# Side-chain replacements in a minibinder against ribosomal protein bS6

The target was bS6, a protein of the small ribosomal subunit, from Bacillota. Its binding site lay mainly on the face of a β-sheet, where hydrophobic side chains sat among charged ones, with a helix and loops alongside.

Target sequence: MAQYELMYILKPDLGDEALQEDIEKFSQMIQTAGGAVEKTDKWGRRKLAYEIQGYTEGFYVVVNFTGSGDIANEITRILRINDDVIRSIVVRLDD

Starting minibinder, 89 residues: MKRKRKGDITVYLFDDEDYNEDYYFVYIKAPKPLKKGKTPGMPPSENGFYLLIELPKEKFLEKAKEALSELDDPELAKEVLELIKEFFQ

Predicted starting complex, target first:
């Protein structure tokens, strides 16, 4: 088990309800896979340094979780194919 | 993924080949807000403050310097830039 930090960026034109649904869904995926979500920080809408997929801003979310590397790989895969997510990264904090 | 640290500042460098092979991602953690004047209010977190910068690999260091010039704290920006440069020593 290791400590991870997930940062992902949602499309800025999502309504508040859709944003919350995505945040809860991704947290649940981590938990269902056996991980523990330690903290979820909503950074809010922020200007991007450069355009990503036609967007100049995005809604940032940071999640700290503990789990296996398999969980980190799976959440990365899911976020890459989700239409609401324009970018994601996962880093290991305790390596 | 590569990591460089100095004090409470950590910089991660990613080669984003899965999304765009011509870009690096730079993920920065710092002990205080990195962009106060250009970023709508960002809540603090227990892990410090975060900034993601996506820059073309072409002339990367020059573009990194330009992006970091927008930070509200020029000494913090200088420390971050020096860490970024260490990836290419």
């Amino acid at each position: 088990m290791a400590q991870y930090e997930l940062m992902y960026i949602l499309k800025p034109d999502l309504g508040d309800e859709a944003l919350q649904e995505d945040i809860e869904k991704f947290s649940q995926m981590i938990q269902t896979a056996g991980g523990a979500v330690e903290k979820t920080d909503k950074w809010g809408r922020r200007k991007l340094a450069y355009e990503i997929q036609g967007y100049t801003e995005g809604f940032y979310v940071v999640v700290n979780f503990t789990g296996s590397g398999d969980i980190a790989n799976e959440i990365t895969r899911i976020l890459r194919i989700n239409d609401d997510v324009i970018r994601s990264i996962v880093v290991r904090l305790d390596d | 993924m590569k990591r460089k640290r100095k004090g409470d500042i950590t910089v991660y460098l990613f080669d984003d080949e899965d999304y765009n092979e011509d870009y690096y991602f730079v993920y920065i953690k710092a002990p205080k807000p990195l962009k106060k004047g250009k970023t709508p209010g960002m809540p603090p977190s227990e892990n410090g403050f975060y900034l993601l910068i996506e820059l073309p690999k072409e002339k990367f260091l020059e573009k990194a310097k330009e992006a970091l010039s927008e930070l509200d704290d020029p000494e913090l920006a200088k420390e971050v830039l020096e860490l970024i440069k260490e990836f290419f020593q």

At the outset, the binder's strand residues Y12, F14, Y27, Y50 and L52 covered a target surface that included M7, W43, I89 and V91. Its acidic D16, D18 and E54 formed salt bridges with target R80 or R87.

In each trial, a script made one or more replacements in the incumbent, the best design so far. All structures and binding changes were computed, and none was measured.

## 1. S45Q/I53V

The binder bearing S45Q/I53V was predicted to stick to the target about as well as the starting design. Loop residue S45 had only grazed target K39 and D41, and glutamine found no lasting partner. Strand position 53 made no steady contact with either side chain. The starting design remained the incumbent.

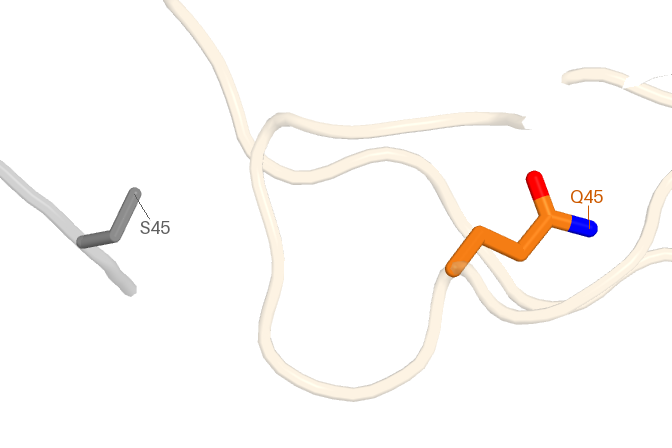
S45Q, with the old binder laid onto the new pose, the old side chain gray and the new orange; target residues, otherwise blue, are too distant to be drawn. Dashes in these pictures mark polar contacts in a single prediction; the discussion ignores those that don't recur across predictions.

## 2. Y23H/K29R

Y23H/K29R yielded a binder predicted to grip the target far more firmly than the incumbent. On the binder's third strand, K29 had scarcely reached target E5 and L93, whereas arginine lay against both and formed a salt bridge with E5. Position 23 had no steady contact before or after.

Arginine's longer reach offers a plausible explanation, but the replacements were not separated. The pose also shifted, bringing binder M1 onto target I89 and V91. Both replacements were carried forward.

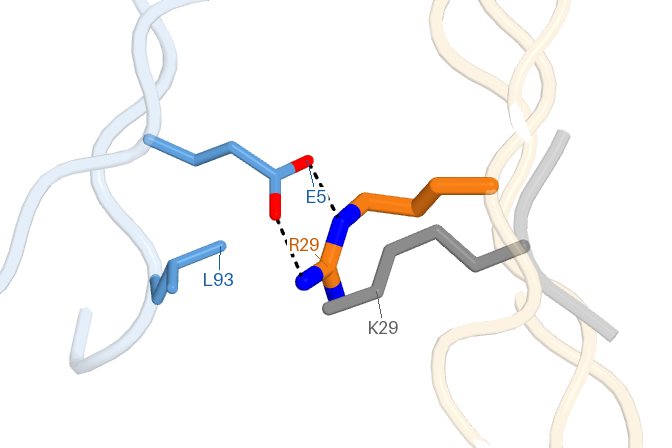
K29R with target E5 and L93.

## 3. L55A

The predicted outcome of L55A was a gain in binding. Leucine and alanine at this fourth-strand position both merely brushed target Y50. Elsewhere, binder P43 met target W43 and binder A67 met target A49, so the smaller side chain may have let neighbouring surfaces settle together. L55A was retained.

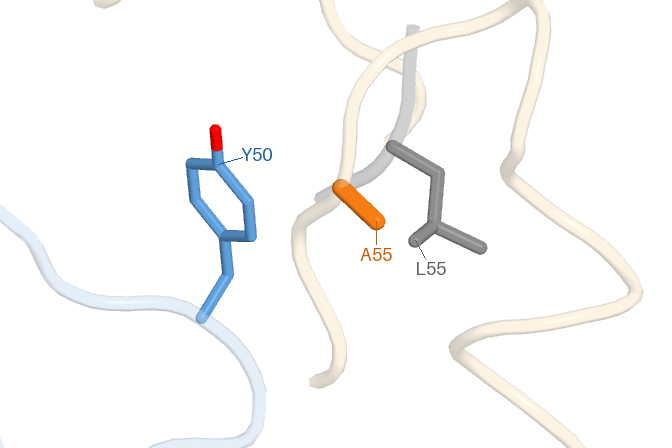
L55A beside target Y50.

## 4. S45T

The S45T variant was set against the incumbent, and its computed binding was essentially indistinguishable. Threonine rested on target W43, where serine had lacked a steady partner, but this added loop contact brought no evident benefit. It was not adopted.

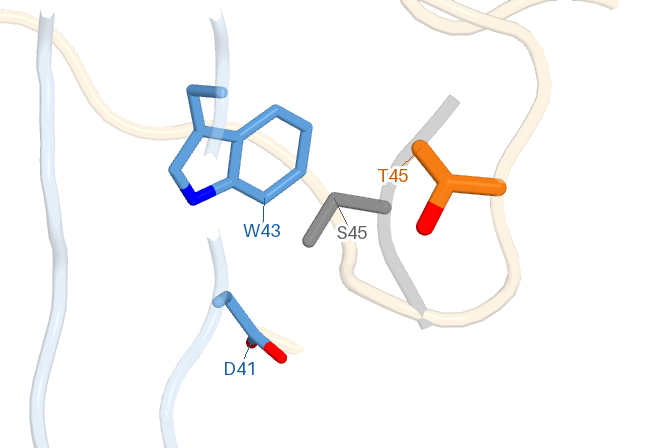
S45T with target D41 and W43.

## 5. H23R

Judged against the incumbent, H23R conferred greatly diminished predicted binding. Binder H23 by now lay against target Y50. Arginine kept that contact and added a hydrogen bond to the backbone of target E51, but brought its positive charge near target R87. Repulsion may have outweighed the new bond, and the salt bridge from binder D16 to target R80 also disappeared. Histidine stayed.

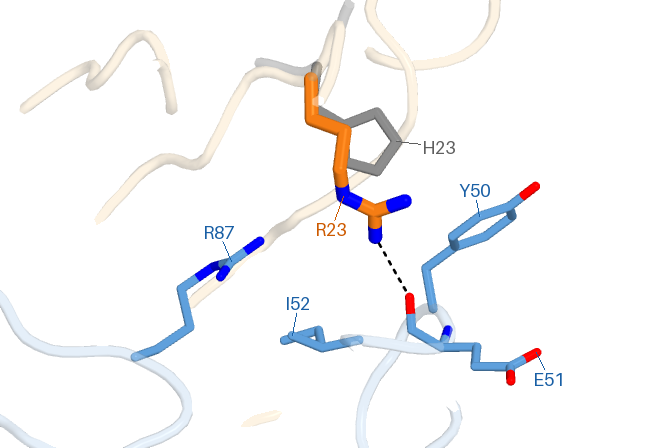
H23R among target Y50, E51, I52 and R87.

## 6. D16W/Y50N

The binder bearing D16W/Y50N was predicted to stick far worse than the incumbent and was discarded. Tryptophan at loop position 16 exchanged a salt bridge with target R80 for packing against R80, S88 and I89. On the fourth strand, binder Y50 had covered target E5, W43 and V62, whereas asparagine offered only a hydrogen bond to E5. Losing the charge pair, the aromatic ring or both could explain the decline.

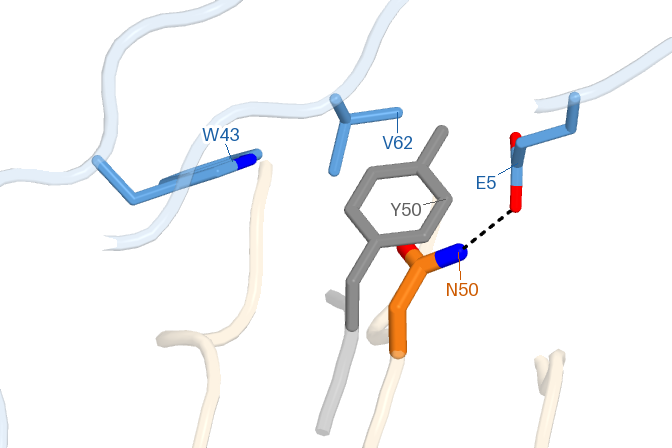
Binder Y50N with target E5, W43 and V62.

## 7. Y19F/L52V

Y19F/L52V yielded a binder with a weaker modelled grip than the incumbent. Loop residue Y19 had hydrogen-bonded to target R80 and S88, but phenylalanine, lacking the hydroxyl, kept only the packing against target R87. The shorter valine at strand position 52 touched target Y60 but no longer reached M7, I9 or R87. The pose shifted too, and neither replacement could be blamed alone. Neither was kept.

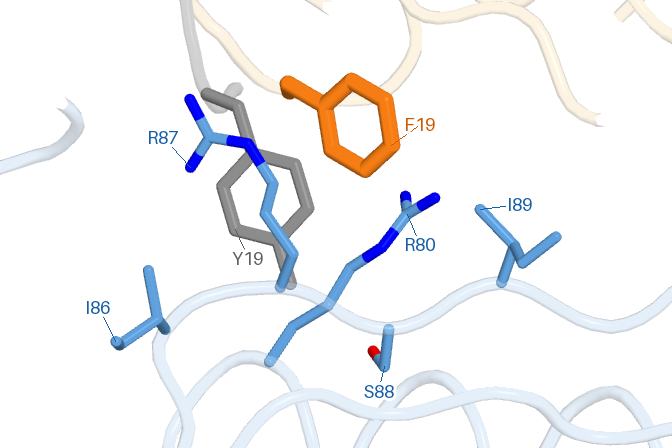
Y19F with target R80, R87 and S88.

## 8. Y19E/Y50D

The computed outcome of Y19E/Y50D was a large loss of binding. Glutamate at position 19 held none of tyrosine's contacts, despite the target arginines nearby. Aspartate at position 50 still touched target W43 but placed a negative charge near target E5. Lost aromatic packing and charge repulsion probably both contributed, and the incumbent stood.

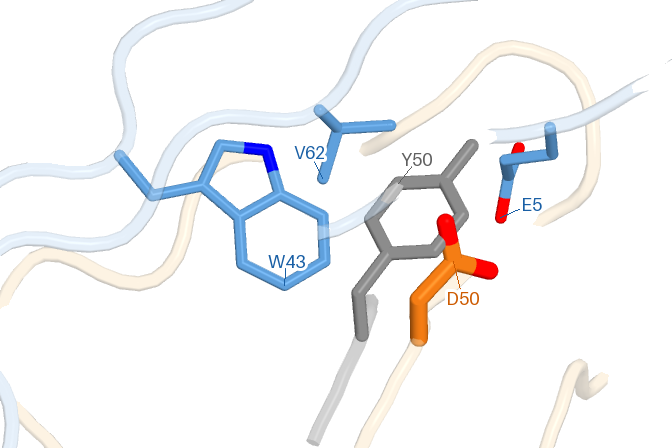
Binder Y50D with target E5, W43 and V62.

## 9. G41Q/K63V

Set against the incumbent, the G41Q/K63V variant showed superior predicted binding. Loop position 41 only skimmed target R45 and R46 with either residue. In the binder's first helix, K63 had lacked a steady contact, whereas valine nestled against target A49 and Y50. Binder A55 also closed onto target Y50. Nonpolar packing on this target loop seems the likelier cause, although K63V was not tested alone. Both replacements were carried forward.

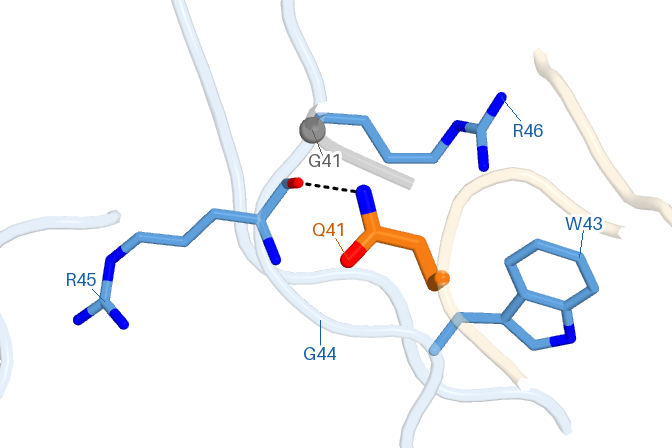
G41Q near target W43, G44, R45 and R46, with the old binder laid onto the new pose.

## 10. E17D/Y19L

Relative to the incumbent, E17D/Y19L conferred diminished binding in the model. Loop position 17 had no stable partner in either form. Leucine at position 19 preserved packing against target R80 and R87 but could not hydrogen-bond to the side chain and backbone of S88, a likely source of the loss. The pair was dropped.

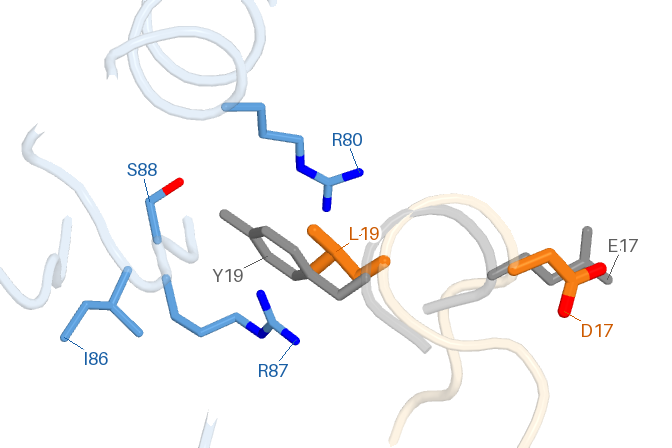
Y19L and E17D with target R80, I86, R87 and S88.

## 11. Y19L/P43V

The binder bearing Y19L/P43V was expected to adhere far less well than the incumbent and was set aside. Leucine again lost the bonds to target S88, while valine at loop position 43 gained contacts with target W43 and R46 that proline had lacked. The pose shifted, separating binder M1 from target I89 and V91, and binder D16 from target R80. This rearrangement may have cost more than the new contacts supplied.

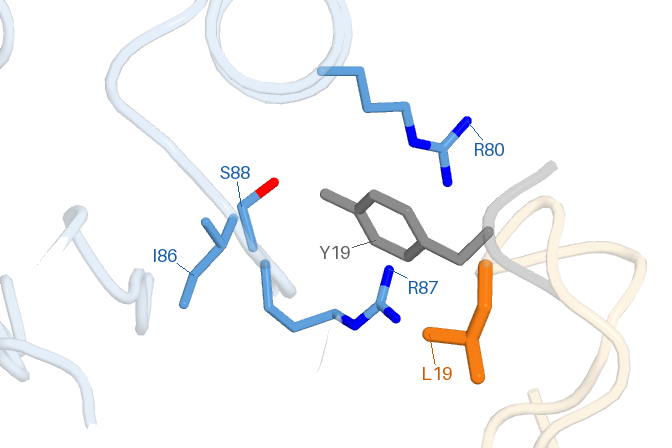
Y19L with target R80, I86, R87 and S88.

## 12. P33K/Y50F

P33K/Y50F yielded a binder predicted to grip about as firmly as the incumbent. Loop position 33 stayed out of steady contact. Phenylalanine at position 50 covered target E5, W43 and V62 as tyrosine had, suggesting that the ring mattered more here than the hydroxyl. The incumbent was unchanged.

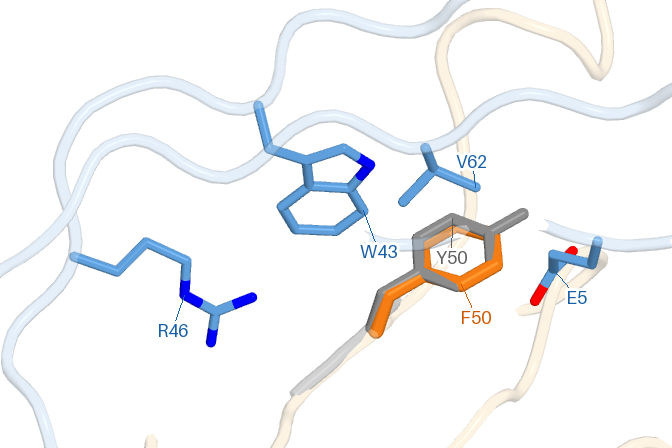
Binder Y50F with target E5, W43, R46 and V62.

## 13. F25L

The modelled outcome of F25L was a loss of binding. On the third strand, F25 had made only glancing contact with target R87, and leucine instead lay against target I89. However, binder M1 left target I89 and V91, and binder H23 left target Y50. Phenylalanine, which was retained, may therefore have supported the surrounding interface indirectly.

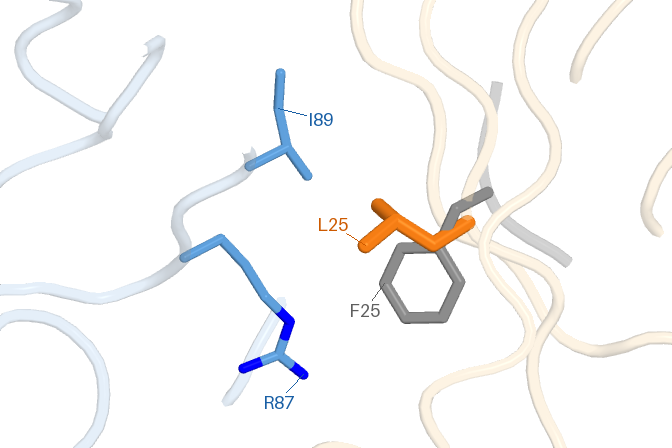
F25L with target R87 and I89.

## 14. Y19L

When Y19L alone was set against the incumbent, its predicted binding was inferior. Packing against target R80 and R87 persisted while the hydrogen bonds to S88 vanished, pointing to a contribution from the tyrosine hydroxyl. This replacement could thus account for the loss in trial 10, whereas the larger loss in trial 11 implied an added cost from P43V. Tyrosine stayed.

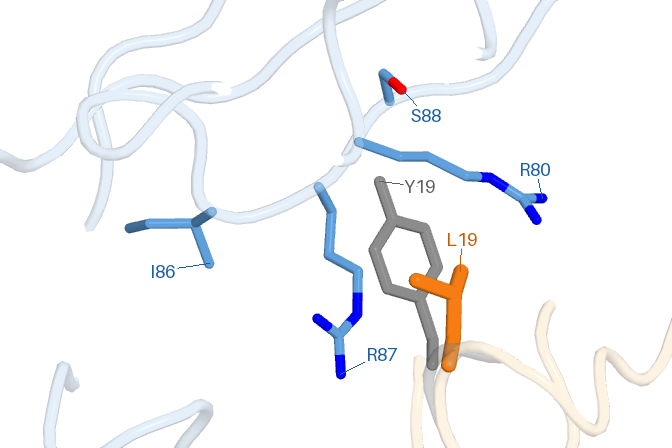
Y19L beside target R80, I86, R87 and S88.

## 15. Y27R/G48L

Judged against the incumbent, Y27R/G48L conferred weaker computed binding. Third-strand Y27 had hydrogen-bonded to target E5 and covered M7, I89 and V91. Arginine formed a salt bridge with target E5 but gave up V91, while loop position 48 remained at the fringe of target W43. A ring may suit this largely hydrophobic patch better, though replacing a flexible glycine could also have hurt. Neither replacement was adopted.

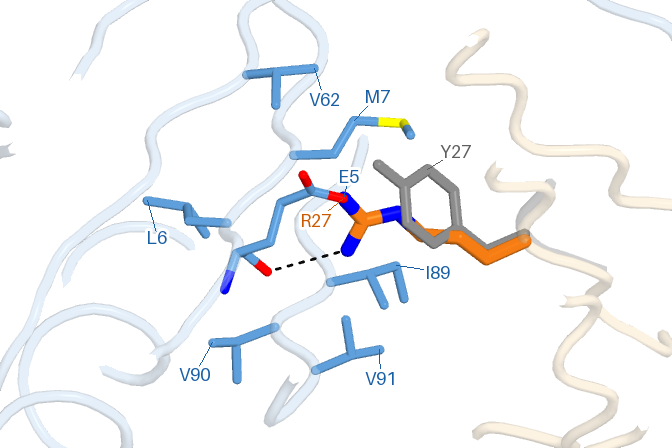
Y27R with target E5, M7, I89 and V91.

## 16. D16P/P43V

The binder bearing D16P/P43V was predicted to stick far worse than the incumbent and was rejected. Proline removed the salt bridge to target R80, and position 43 had no steady contact before or after. Binder Y19 also lost a hydrogen bond to target S88, and binder M1 left target I89 and V91. Proline may have distorted its loop, but its effect could not be separated from that of P43V.

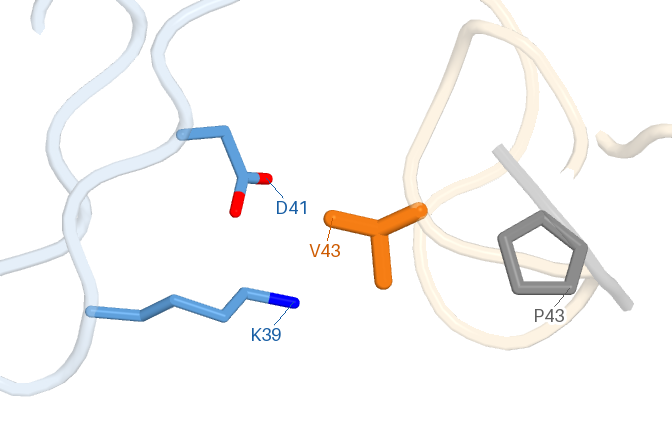
P43V near target K39 and D41, with the old binder laid onto the new pose.

## 17. E46L

E46L yielded a binder whose modelled grip roughly matched the incumbent's. Neither glutamate nor leucine at this loop position engaged the target steadily, which probably explains why removing the charge mattered little. The replacement was not kept.

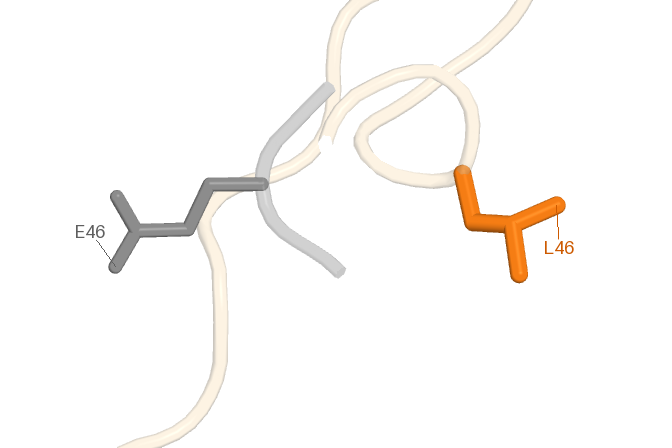
E46L, with the old binder laid onto the new pose and no target residue near enough to be drawn.

## 18. Y19L/N47D

The predicted outcome of Y19L/N47D was a loss of binding. Leucine once more forfeited the hydrogen bonds to target S88. Aspartate at loop position 47 lost asparagine's contact with target D41, perhaps because like charges repel. The decline resembled that of Y19L alone, so no separate cost of N47D was established. The incumbent stood.

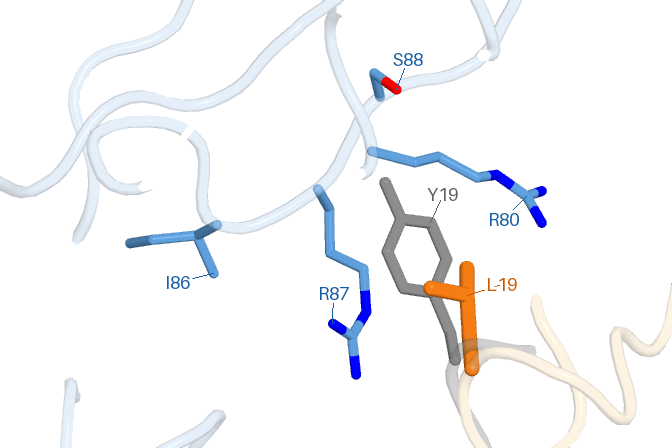
Y19L near target R80, I86, R87 and S88.

## The final design and the target's preferences

The best design emerged from trial 9 and carried Y23H/K29R/G41Q/L55A/K63V. Its interface was modelled with confidence, and its predicted binding was far better than that of the start.

Final sequence: MKRKRKGDITVYLFDDEDYNEDHYFVYIRAPKPLKKGKTPQMPPSENGFYLLIEAPKEKFLEVAKEALSELDDPELAKEVLELIKEFFQ

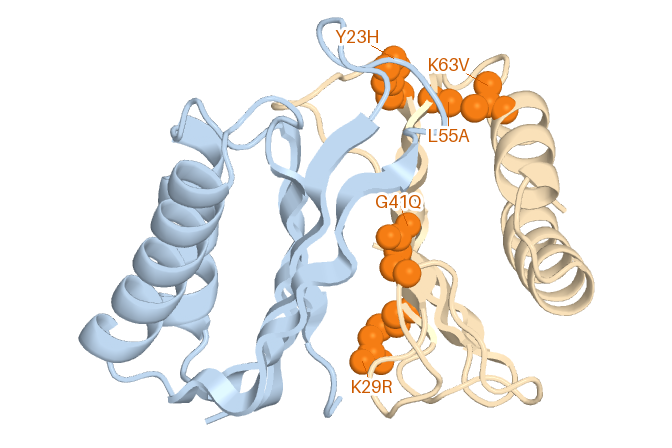
The final complex, with the target pale blue, the binder pale orange and side chains that differ from the start as orange spheres.

The predictions favored large aromatic or aliphatic side chains over the target's sheet: tyrosine at binder position 27, tyrosine or phenylalanine at 50, leucine at 52 and a supporting phenylalanine at 25. Around these, they favored specific polar partners, with binder R29 pairing with target E5, binder D16 with target R80, and binder Y19 hydrogen-bonding to target S88. Beside target A49 and Y50, the preferred binder had compact nonpolar residues at 55 and 63 and histidine at 23. Single replacements supported the preferences at 19, 23, 25 and 55, while the others were inferred from pairs.

The predictions disfavored designs that brought arginine near target R87 or aspartate near target E5, stripped the hydroxyl from binder position 19, or put valine at binder position 43. Changes at binder positions 45 and 46 made little difference, and a new contact did not by itself ensure better predicted binding, particularly when established ones were lost.